The surface this nanobody covered on its target, a bacterial thioredoxin-like fold domain-containing protein, centred on a methionine-bearing loop, with a helix on one side and a short strand on the other.

Target sequence: MALFGKKKEEVKTEPTCACNGSTEVFEAEGCCGSAENTVTSIKVLGAGCKSCHEQYENAKKAVADLGLPVEVEYITDMEKVTAYGVMSMPALVVNEKVVSMGKVLKSAEVIKLFGKLGF

Starting nanobody: QVQLVESGGGLVQAGGSLRLSCAASESLSSLLAMGWFRQAPGPEREFVATIDLGGGPEYYRNSVKGRFTISRDNAKNTVYLQMNNMKPEDTAVYYCAAQRPGDEDYYLPEIYWGQGTQVTVSS

A model of the two together, with the target as the first chain:
């Protein structure tokens, strides 16, 4: 009769995967962790039209109302705009992904959209 | 799927004019936007002109403003690019592109492309 009461748990502290075989020092941690709830960039794409300016102001208000620590960029260079795959303006880009184009969203609609995207 | 067929490319002398046509496989009223892009040897495709098919404005690359005009003919489901005062740097393969409307709350960034038409401007 042998008693192997070992409930040893191995402490795997981090989901860091600065790629498993890597010893990258300057990468603090957690590239494999979840990060989907963080807004890191917001851009409004437009060629300076009245509707485009309205979208920019509405996006700024939404960011302020949500208390997000990001500034909304206003991109008017059509070469940069079309590089996002956008041909209808204004457009809204969050974390480098286009989430709206071809319509003006009021600040409340922007907030609602962010909620649908999980922010 | 939207199919796009370009035509009207060819050889033109510098200072000359050429008109490109892009016929869509569906009504222009069912599309969000159409546009023209071009690719010279080396770099990626660059924006030339776009038209908002829902009544919004046209947009042009700065280097073609005043020389190129994008327009539409709804009866033919066709968008045109009129290219005037052409320069050797306009030499490229020209591609038509189109976008469809997406979800009411947001749109997916999806572009449909034509096969391209060669435009060559000789000096």
């Amino acid at each position: 009769m042998a008693l192997f009461g070992k409930k040893k748990e191995e402490v795997k502290t981090e989901p860091t995967c600065a790629c498993n075989g890597s010893t990258e020092v300057f990468e603090a941690e957690g590239c494999c962790g979840s990060a989907e709830n963080t807004v890191t960039s917001i851009k409004v794409l437009g060629a300076g039209c009245k509707s485009c300016h309205e979208q920019y102001e509405n996006a700024k208000k939404a960011v302020a109302d949500l208390g997000l620590p990001v500034e909304v960029e206003y991109i008017t260079d059509m070469e940069k705009v079309t590089a996002y795959g956008v041909m209808s303006m204004p457009a809204l880009v969050v974390n480098e992904k286009v989430v709206s184009m071809g319509k003006v969203l009021k600040s409340a609609e922007v907030i609602k959209l962010f909620g649908k995207l999980g922010f | 799927q939207v199919q796009l067929v370009e035509s009207g490319g060819g050889l033109v002398q510098a200072g000359g004019s050429l008109r490109l046509s892009c016929a869509a496989s569906e009504s222009l009223s069912s599309l969000l936007a159409m546009g023209w892009f071009r690719q010279a040897p080396g770099p990626e495709r660059e924006f030339v002109a776009t038209i908002d098919l829902g009544g919004g404005p046209e947009y042009y690359r700065n280097s073609v403003k005043g020389r190129f005009t994008i327009s539409r003919d709804n009866a033919k489901n066709t968008v045109y690019l009129q290219m005037n005062n052409m320069k050797p740097e306009d030499t490229a393969v020209y591609y038509c592109a189109a976008q469809r409307p997406g979800d009411e709350d947001y749109y997916l960034p999806e572009i449909y492309w034509g096969q391209g038409t060669q435009v060559t401007v000789s000096s």

All structures and binding changes described here were computed, and none was measured at the bench. Each design was made from the best sequence so far, called the parent sequence, and compared with it. Residues are numbered sequentially along each chain, without an antibody numbering scheme.

## Design 1: positions 32 and 111

The first design combined L to D at position 32 in CDR1 with I to V at position 111 in CDR3. L32 had rested against target S88 and M101, and I111 against target M87. The pair was predicted to impair binding and was dropped. Both new side chains only grazed the target, so lost hydrophobic packing probably outweighed a new hydrogen bond from binder Q99 to target S88.

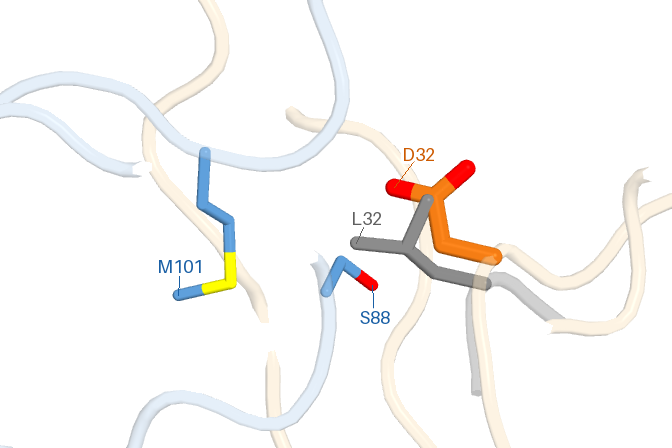
L to D at position 32 beside target S88 and M101, with the old side chain gray, the new one orange and target residues blue. Dashes in these pictures mark polar contacts in a single prediction; the text follows the consensus of the predictions, so the two can differ.

## Design 2: positions 108 and 109

In CDR3, L to I at position 108 accompanied P to S at position 109. L108 had made no lasting contact, while P109 had lain against target V98 and M101. These replacements were predicted to improve binding, and both entered the parent sequence. I108 brushed target V98 and V99, and S109 still met M101, modest differences that did not clearly explain the gain.

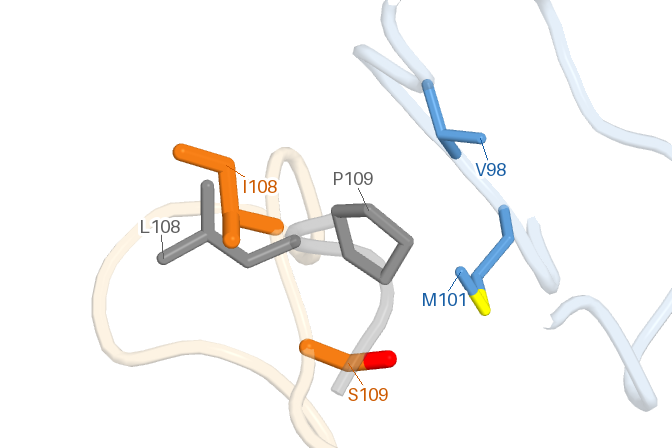
L to I at position 108 and P to S at position 109 near target V98 and M101, with the old binder overlaid on the new pose.

## Design 3: position 32

L to S at position 32 removed the leucine that leaned on target S88 and M101. Binding was predicted to improve, and the serine was kept. It hydrogen-bonded to target S88, and the nanobody shifted: binder Q99 now packed against S88, the backbone of binder R100 bonded to it, and binder P101 reached target G102. A small polar side chain probably let CDR3 settle around the target's serine.

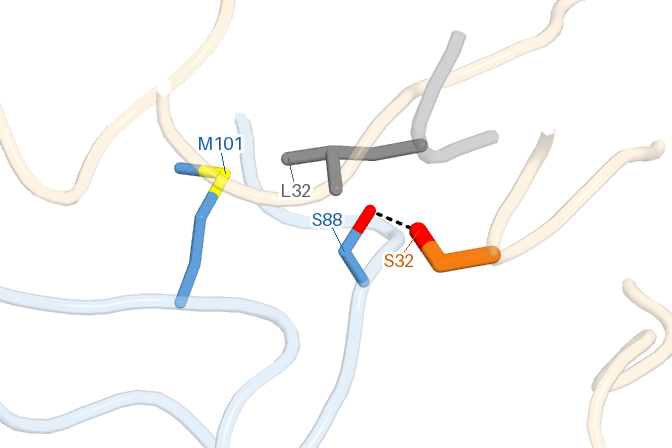
L to S at position 32, with target S88 and M101.

## Design 4: position 104

E to R at position 104 reversed the charge of a CDR3 residue with no stable target contact. Predicted binding stayed about the same, and the parent sequence was retained. The arginine found no partner either, which likely made its charge unimportant.

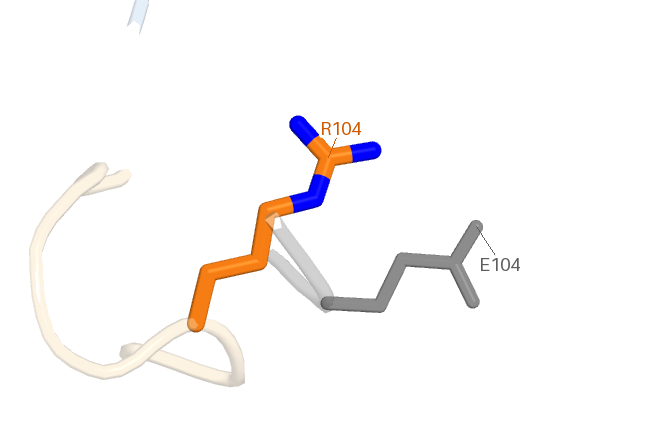
E to R at position 104, with the old binder overlaid on the new pose and no target residue close enough to draw.

## Design 5: positions 32 and 107

S to P at position 32 was paired with Y to F at position 107. S32 had hydrogen-bonded to target S88, while Y107 in CDR3 had touched target S100, L105 and L113 and shared a backbone hydrogen bond with M101. The design was predicted to impair binding severely and was discarded. In a shifted pose, P32 hardly reached target S88, and F107 lay against target L113 and K116 without the backbone bond. Losing either hydrogen bond could have contributed.

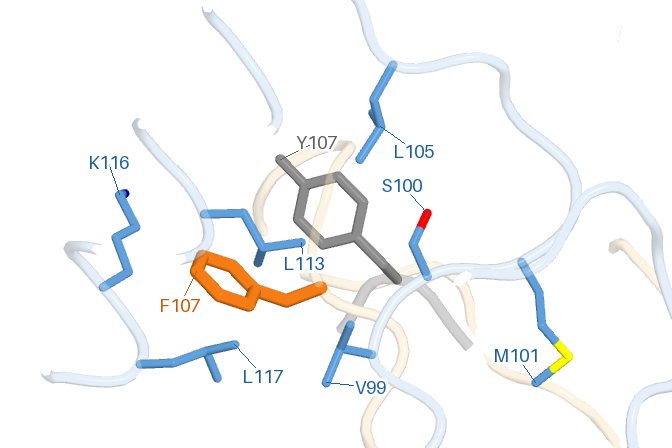
Y to F at position 107 among target V99, S100, M101, L105, L113 and K116.

## Design 6: positions 100 and 106

Two CDR3 replacements followed, R to N at position 100 and Y to V at position 106. The R100 backbone had bonded to target S88, and Y106 had lacked a regular partner. Binding was predicted to change little, so neither was kept. N100 lost its contact, V106 skimmed target K103, and binder D103 gained a backbone hydrogen bond to that lysine, perhaps offsetting the loss.

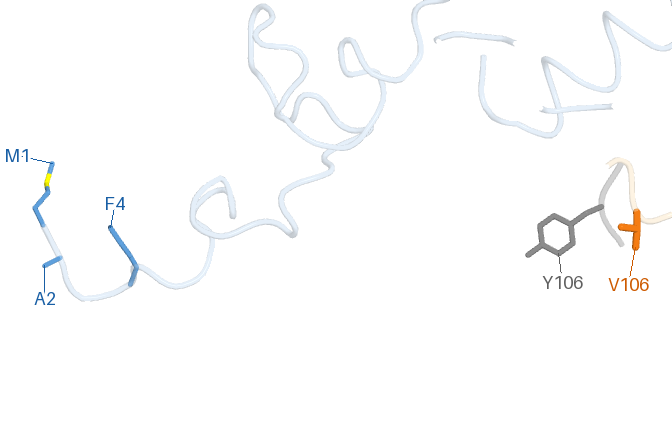
Y to V at position 106, with target M1, A2 and F4.

## Design 7: positions 32 and 108

This design made S to H at position 32 and I to L at position 108. S32 had bonded to target S88, and I108 by now lay along the target strand from V98 to M101. A large impairment of binding was predicted, leaving the parent sequence in place. The pose moved, H32 met target G102 instead of S88, and L108 covered only target V98 and V99. Binder Q99 also let go of S88, suggesting that histidine crowded that site, though reduced strand packing may have mattered too.

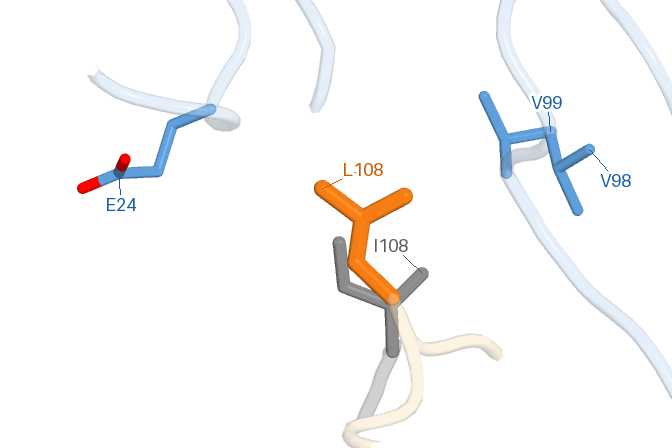
I to L at position 108 near target E24, V98 and V99, with the old binder overlaid on the new pose.

## Design 8: positions 57 and 58

P to G at position 57 and E to T at position 58 altered two CDR2 residues that had no consistent target contact. Together they were predicted to improve binding and were carried forward. Neither new residue engaged the target, so contacts offered no explanation. Exchanging rigid proline for flexible glycine may have relaxed the loop leading to binder Y59.

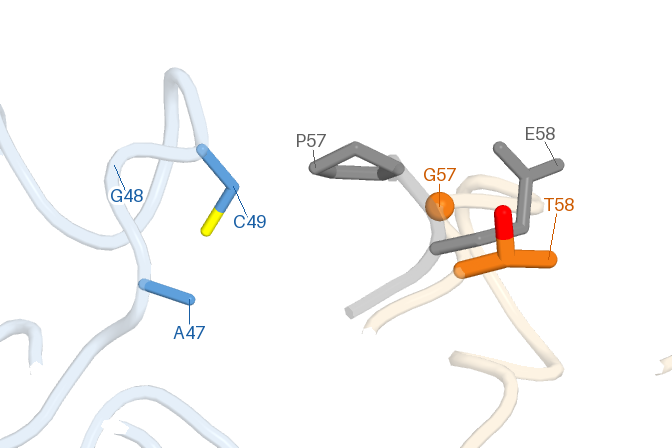
P to G at position 57 and E to T at position 58, with target A47, G48 and C49.

## Design 9: positions 33 and 101

A to V at position 33 in CDR1 came with P to K at position 101 in CDR3. A33 had sat against target M87, and P101 against target G102. The combination was predicted to impair binding greatly and was rejected. V33 still met M87, but K101 made no lasting contact, and binder Q99 lost its bond to target G85 and its packing on S88. Extra bulk near M87 or a looser CDR3 might have displaced the glutamine.

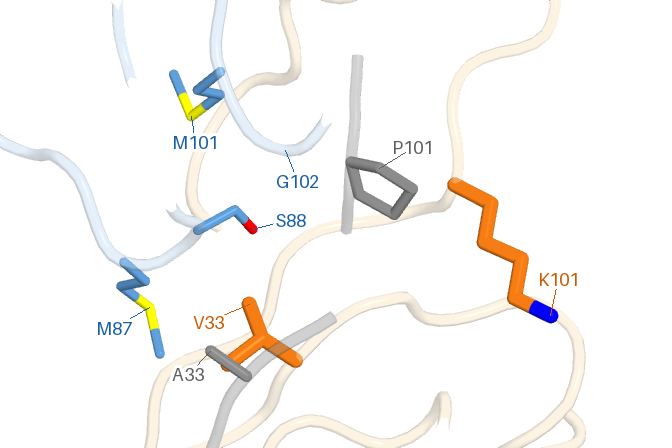
A to V at position 33 and P to K at position 101, with target M87, S88, M101 and G102.

## Design 10: position 110

E to P at position 110 changed a CDR3 residue with no steady hold on the target. It was predicted to leave binding essentially unchanged and was not adopted. Proline also stayed out of the interface, and the loop apparently tolerated its stiffness.

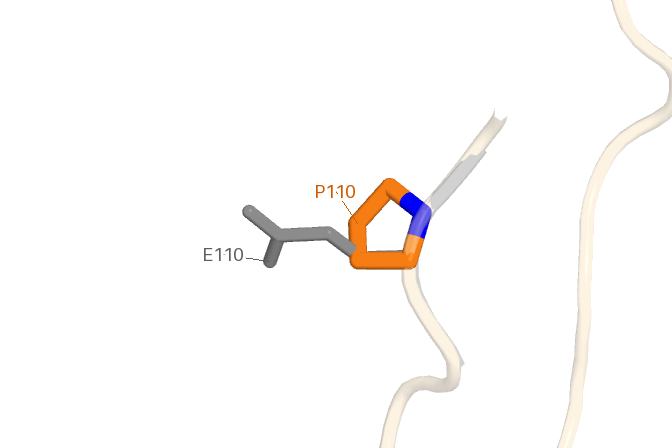
E to P at position 110, with no target residue near enough to show.

## Design 11: positions 33 and 97

A to D at position 33 and A to G at position 97 replaced two alanines that both touched target M87. They were predicted to impair binding, so the alanines stayed. D33 kept that contact and hydrogen-bonded to target S88, but G97 in CDR3 scarcely reached M87. Binder Q99 lost packing on both target residues, and binder R100 lost its bond to S88. The new polar contact seemingly could not make up for a looser fit.

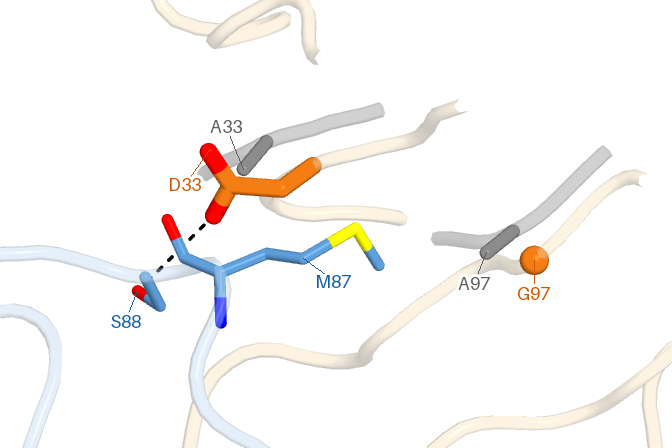
A to D at position 33 and A to G at position 97, with target M87 and S88.

## Design 12: position 103

D to Q at position 103 neutralized a CDR3 aspartate that only brushed target K103. No appreciable change in binding was predicted, and the parent sequence stood. Glutamine made no stable contact, suggesting that the original one had contributed little.

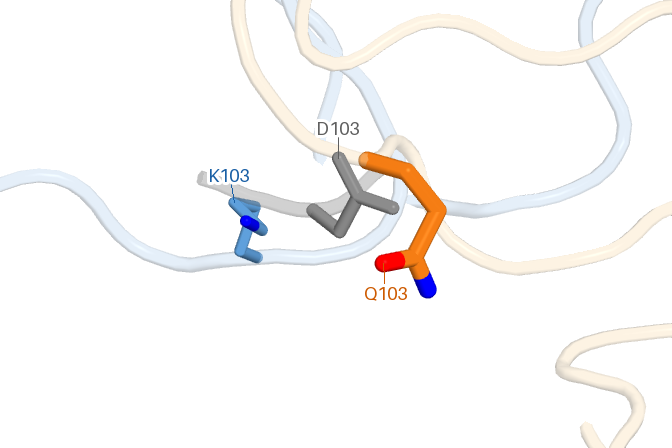
D to Q at binder position 103, beside target K103.

## Design 13: position 97

A to M at position 97 lengthened a side chain that lay against target M87. This replacement alone was predicted to impair binding sharply, and it was abandoned. The complex could not be modelled reliably, so the new contacts were unknown. The binder's methionine plausibly took up space needed by the target's.

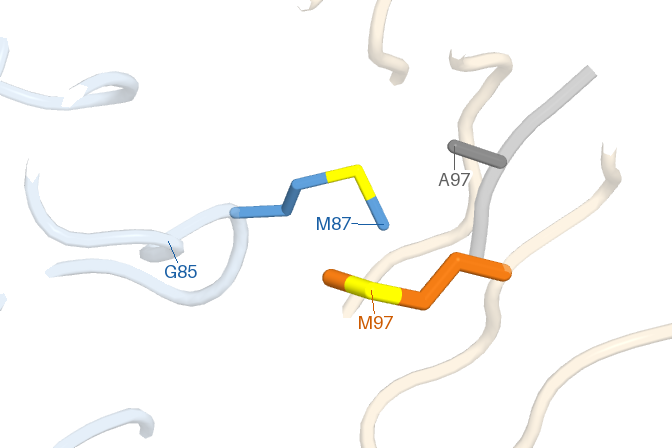
A to M at position 97, with target G85 and M87.

## Design 14: positions 59 and 98

Y to I at position 59 in CDR2 was combined with A to V at position 98 in CDR3. Y59 had spanned target A47, M78 and M89, whereas A98 had just grazed M87. Binding was predicted to be strongly impaired, and neither was retained. I59 no longer reached target A47, and V98 remained marginal. Binder S32 lost its hydrogen bond, while binder F37 and F47 lost target T82 and M78, respectively. The broad aromatic ring may have helped seat the nanobody, although valine could share the blame.

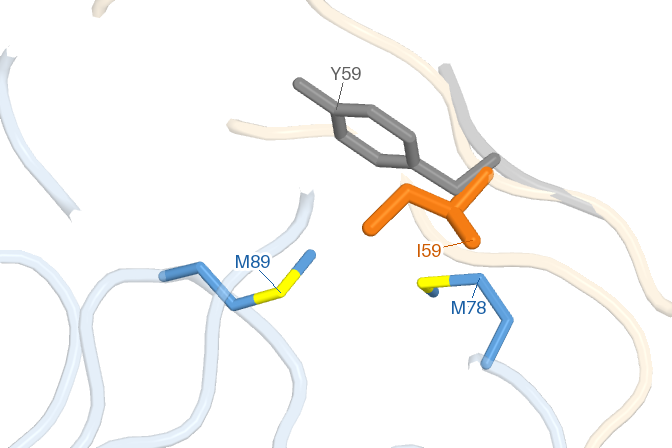
Y to I at position 59 near target M78 and M89, with the old binder overlaid on the new pose.

## Design 15: positions 32 and 57

S to L at position 32 restored the starting residue, alongside G to A at position 57. S32 had bonded to target S88, and G57 had no regular contact. The pair was predicted to impair binding and was set aside. L32 regained target M101 and A57 stayed uninvolved, but the hydrogen bonds from binder positions 32, 99 and 100 to target S88 disappeared. This roughly reversed design 3, pointing to leucine as the likelier cause.

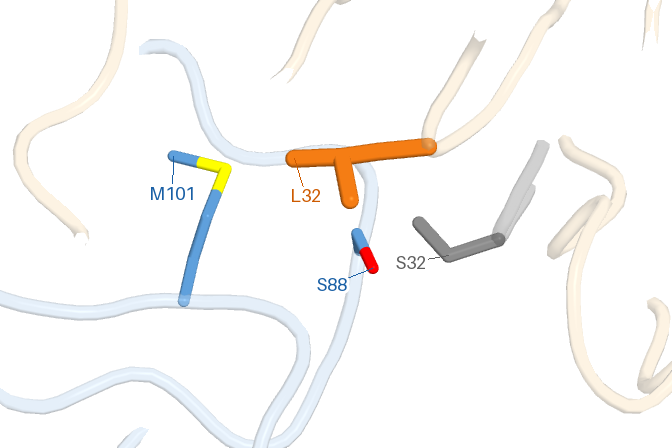
S to L at position 32, with target S88 and M101.

## Design 16: positions 99 and 109

Q to I at position 99 joined S to W at position 109. Q99 had hydrogen-bonded to the backbone of target G85, M87 and S88 and also touched V86 and M101, while S109 had barely met M101. The replacements were predicted to impair binding heavily and were not kept. In a shifted pose, I99 rested on target M87 and M101, and W109 covered target V99 to M101. Isoleucine's side chain cannot hydrogen-bond, which was probably costly, though bulky tryptophan may also have moved the nanobody.

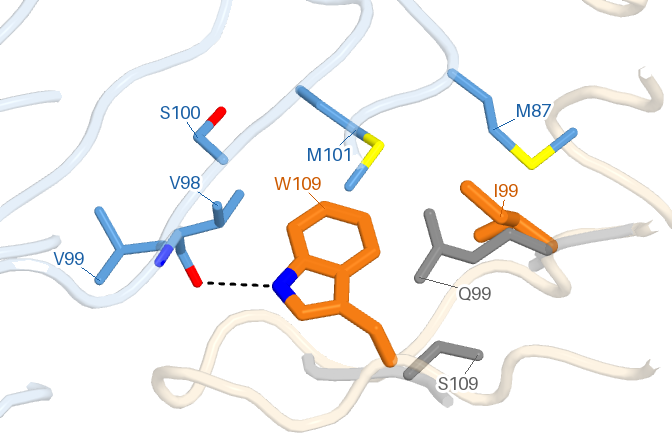
Q to I at position 99 and S to W at position 109 near target M87 and V98 to M101, with the old binder overlaid on the new pose.

## What the predictions favored

Design 8 was the best overall, carrying S32, G57, T58, I108 and S109. It was predicted to bind far better than the starting nanobody, with moderate confidence in the modelled interface.

Final sequence: QVQLVESGGGLVQAGGSLRLSCAASESLSSLSAMGWFRQAPGPEREFVATIDLGGGGTYYRNSVKGRFTISRDNAKNTVYLQMNNMKPEDTAVYYCAAQRPGDEDYYISEIYWGQGTQVTVSS

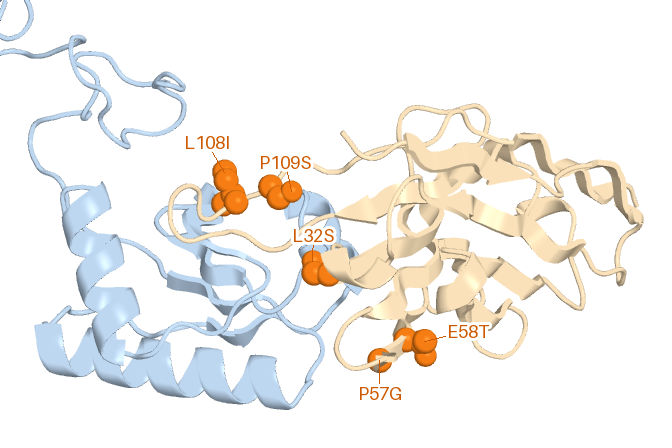
The final complex, with the target pale blue, the binder pale orange and side chains that differ from the start as orange spheres.

The predictions favored a close hydrophobic fit around target M87, formed by binder A33, F37, A97 and I111. Beside it they favored polar partners for the target loop: glutamine at position 99 to bond with its backbone, and a small, neutral serine at position 32 for target S88.

On one flank, binder Y107 and I108 covered the target strand with nonpolar packing and backbone hydrogen bonding. On the other, aromatic binder residues F37, F47 and Y59 met the helix, and binder R61 formed a salt bridge with target E79, although the framework positions 37, 47 and 61 were never varied. The binder's G57 and T58 helped as a pair without steady contact, while replacements at 103, 104 and 110 made little difference.

The clearest thing to avoid was bulk at binder position 97. With less certainty, because those replacements came in pairs, the predictions also disfavored large, charged or rigid residues at 32, larger ones at 33, and giving up the ring at 59 or the hydrogen-bonding amide at 99.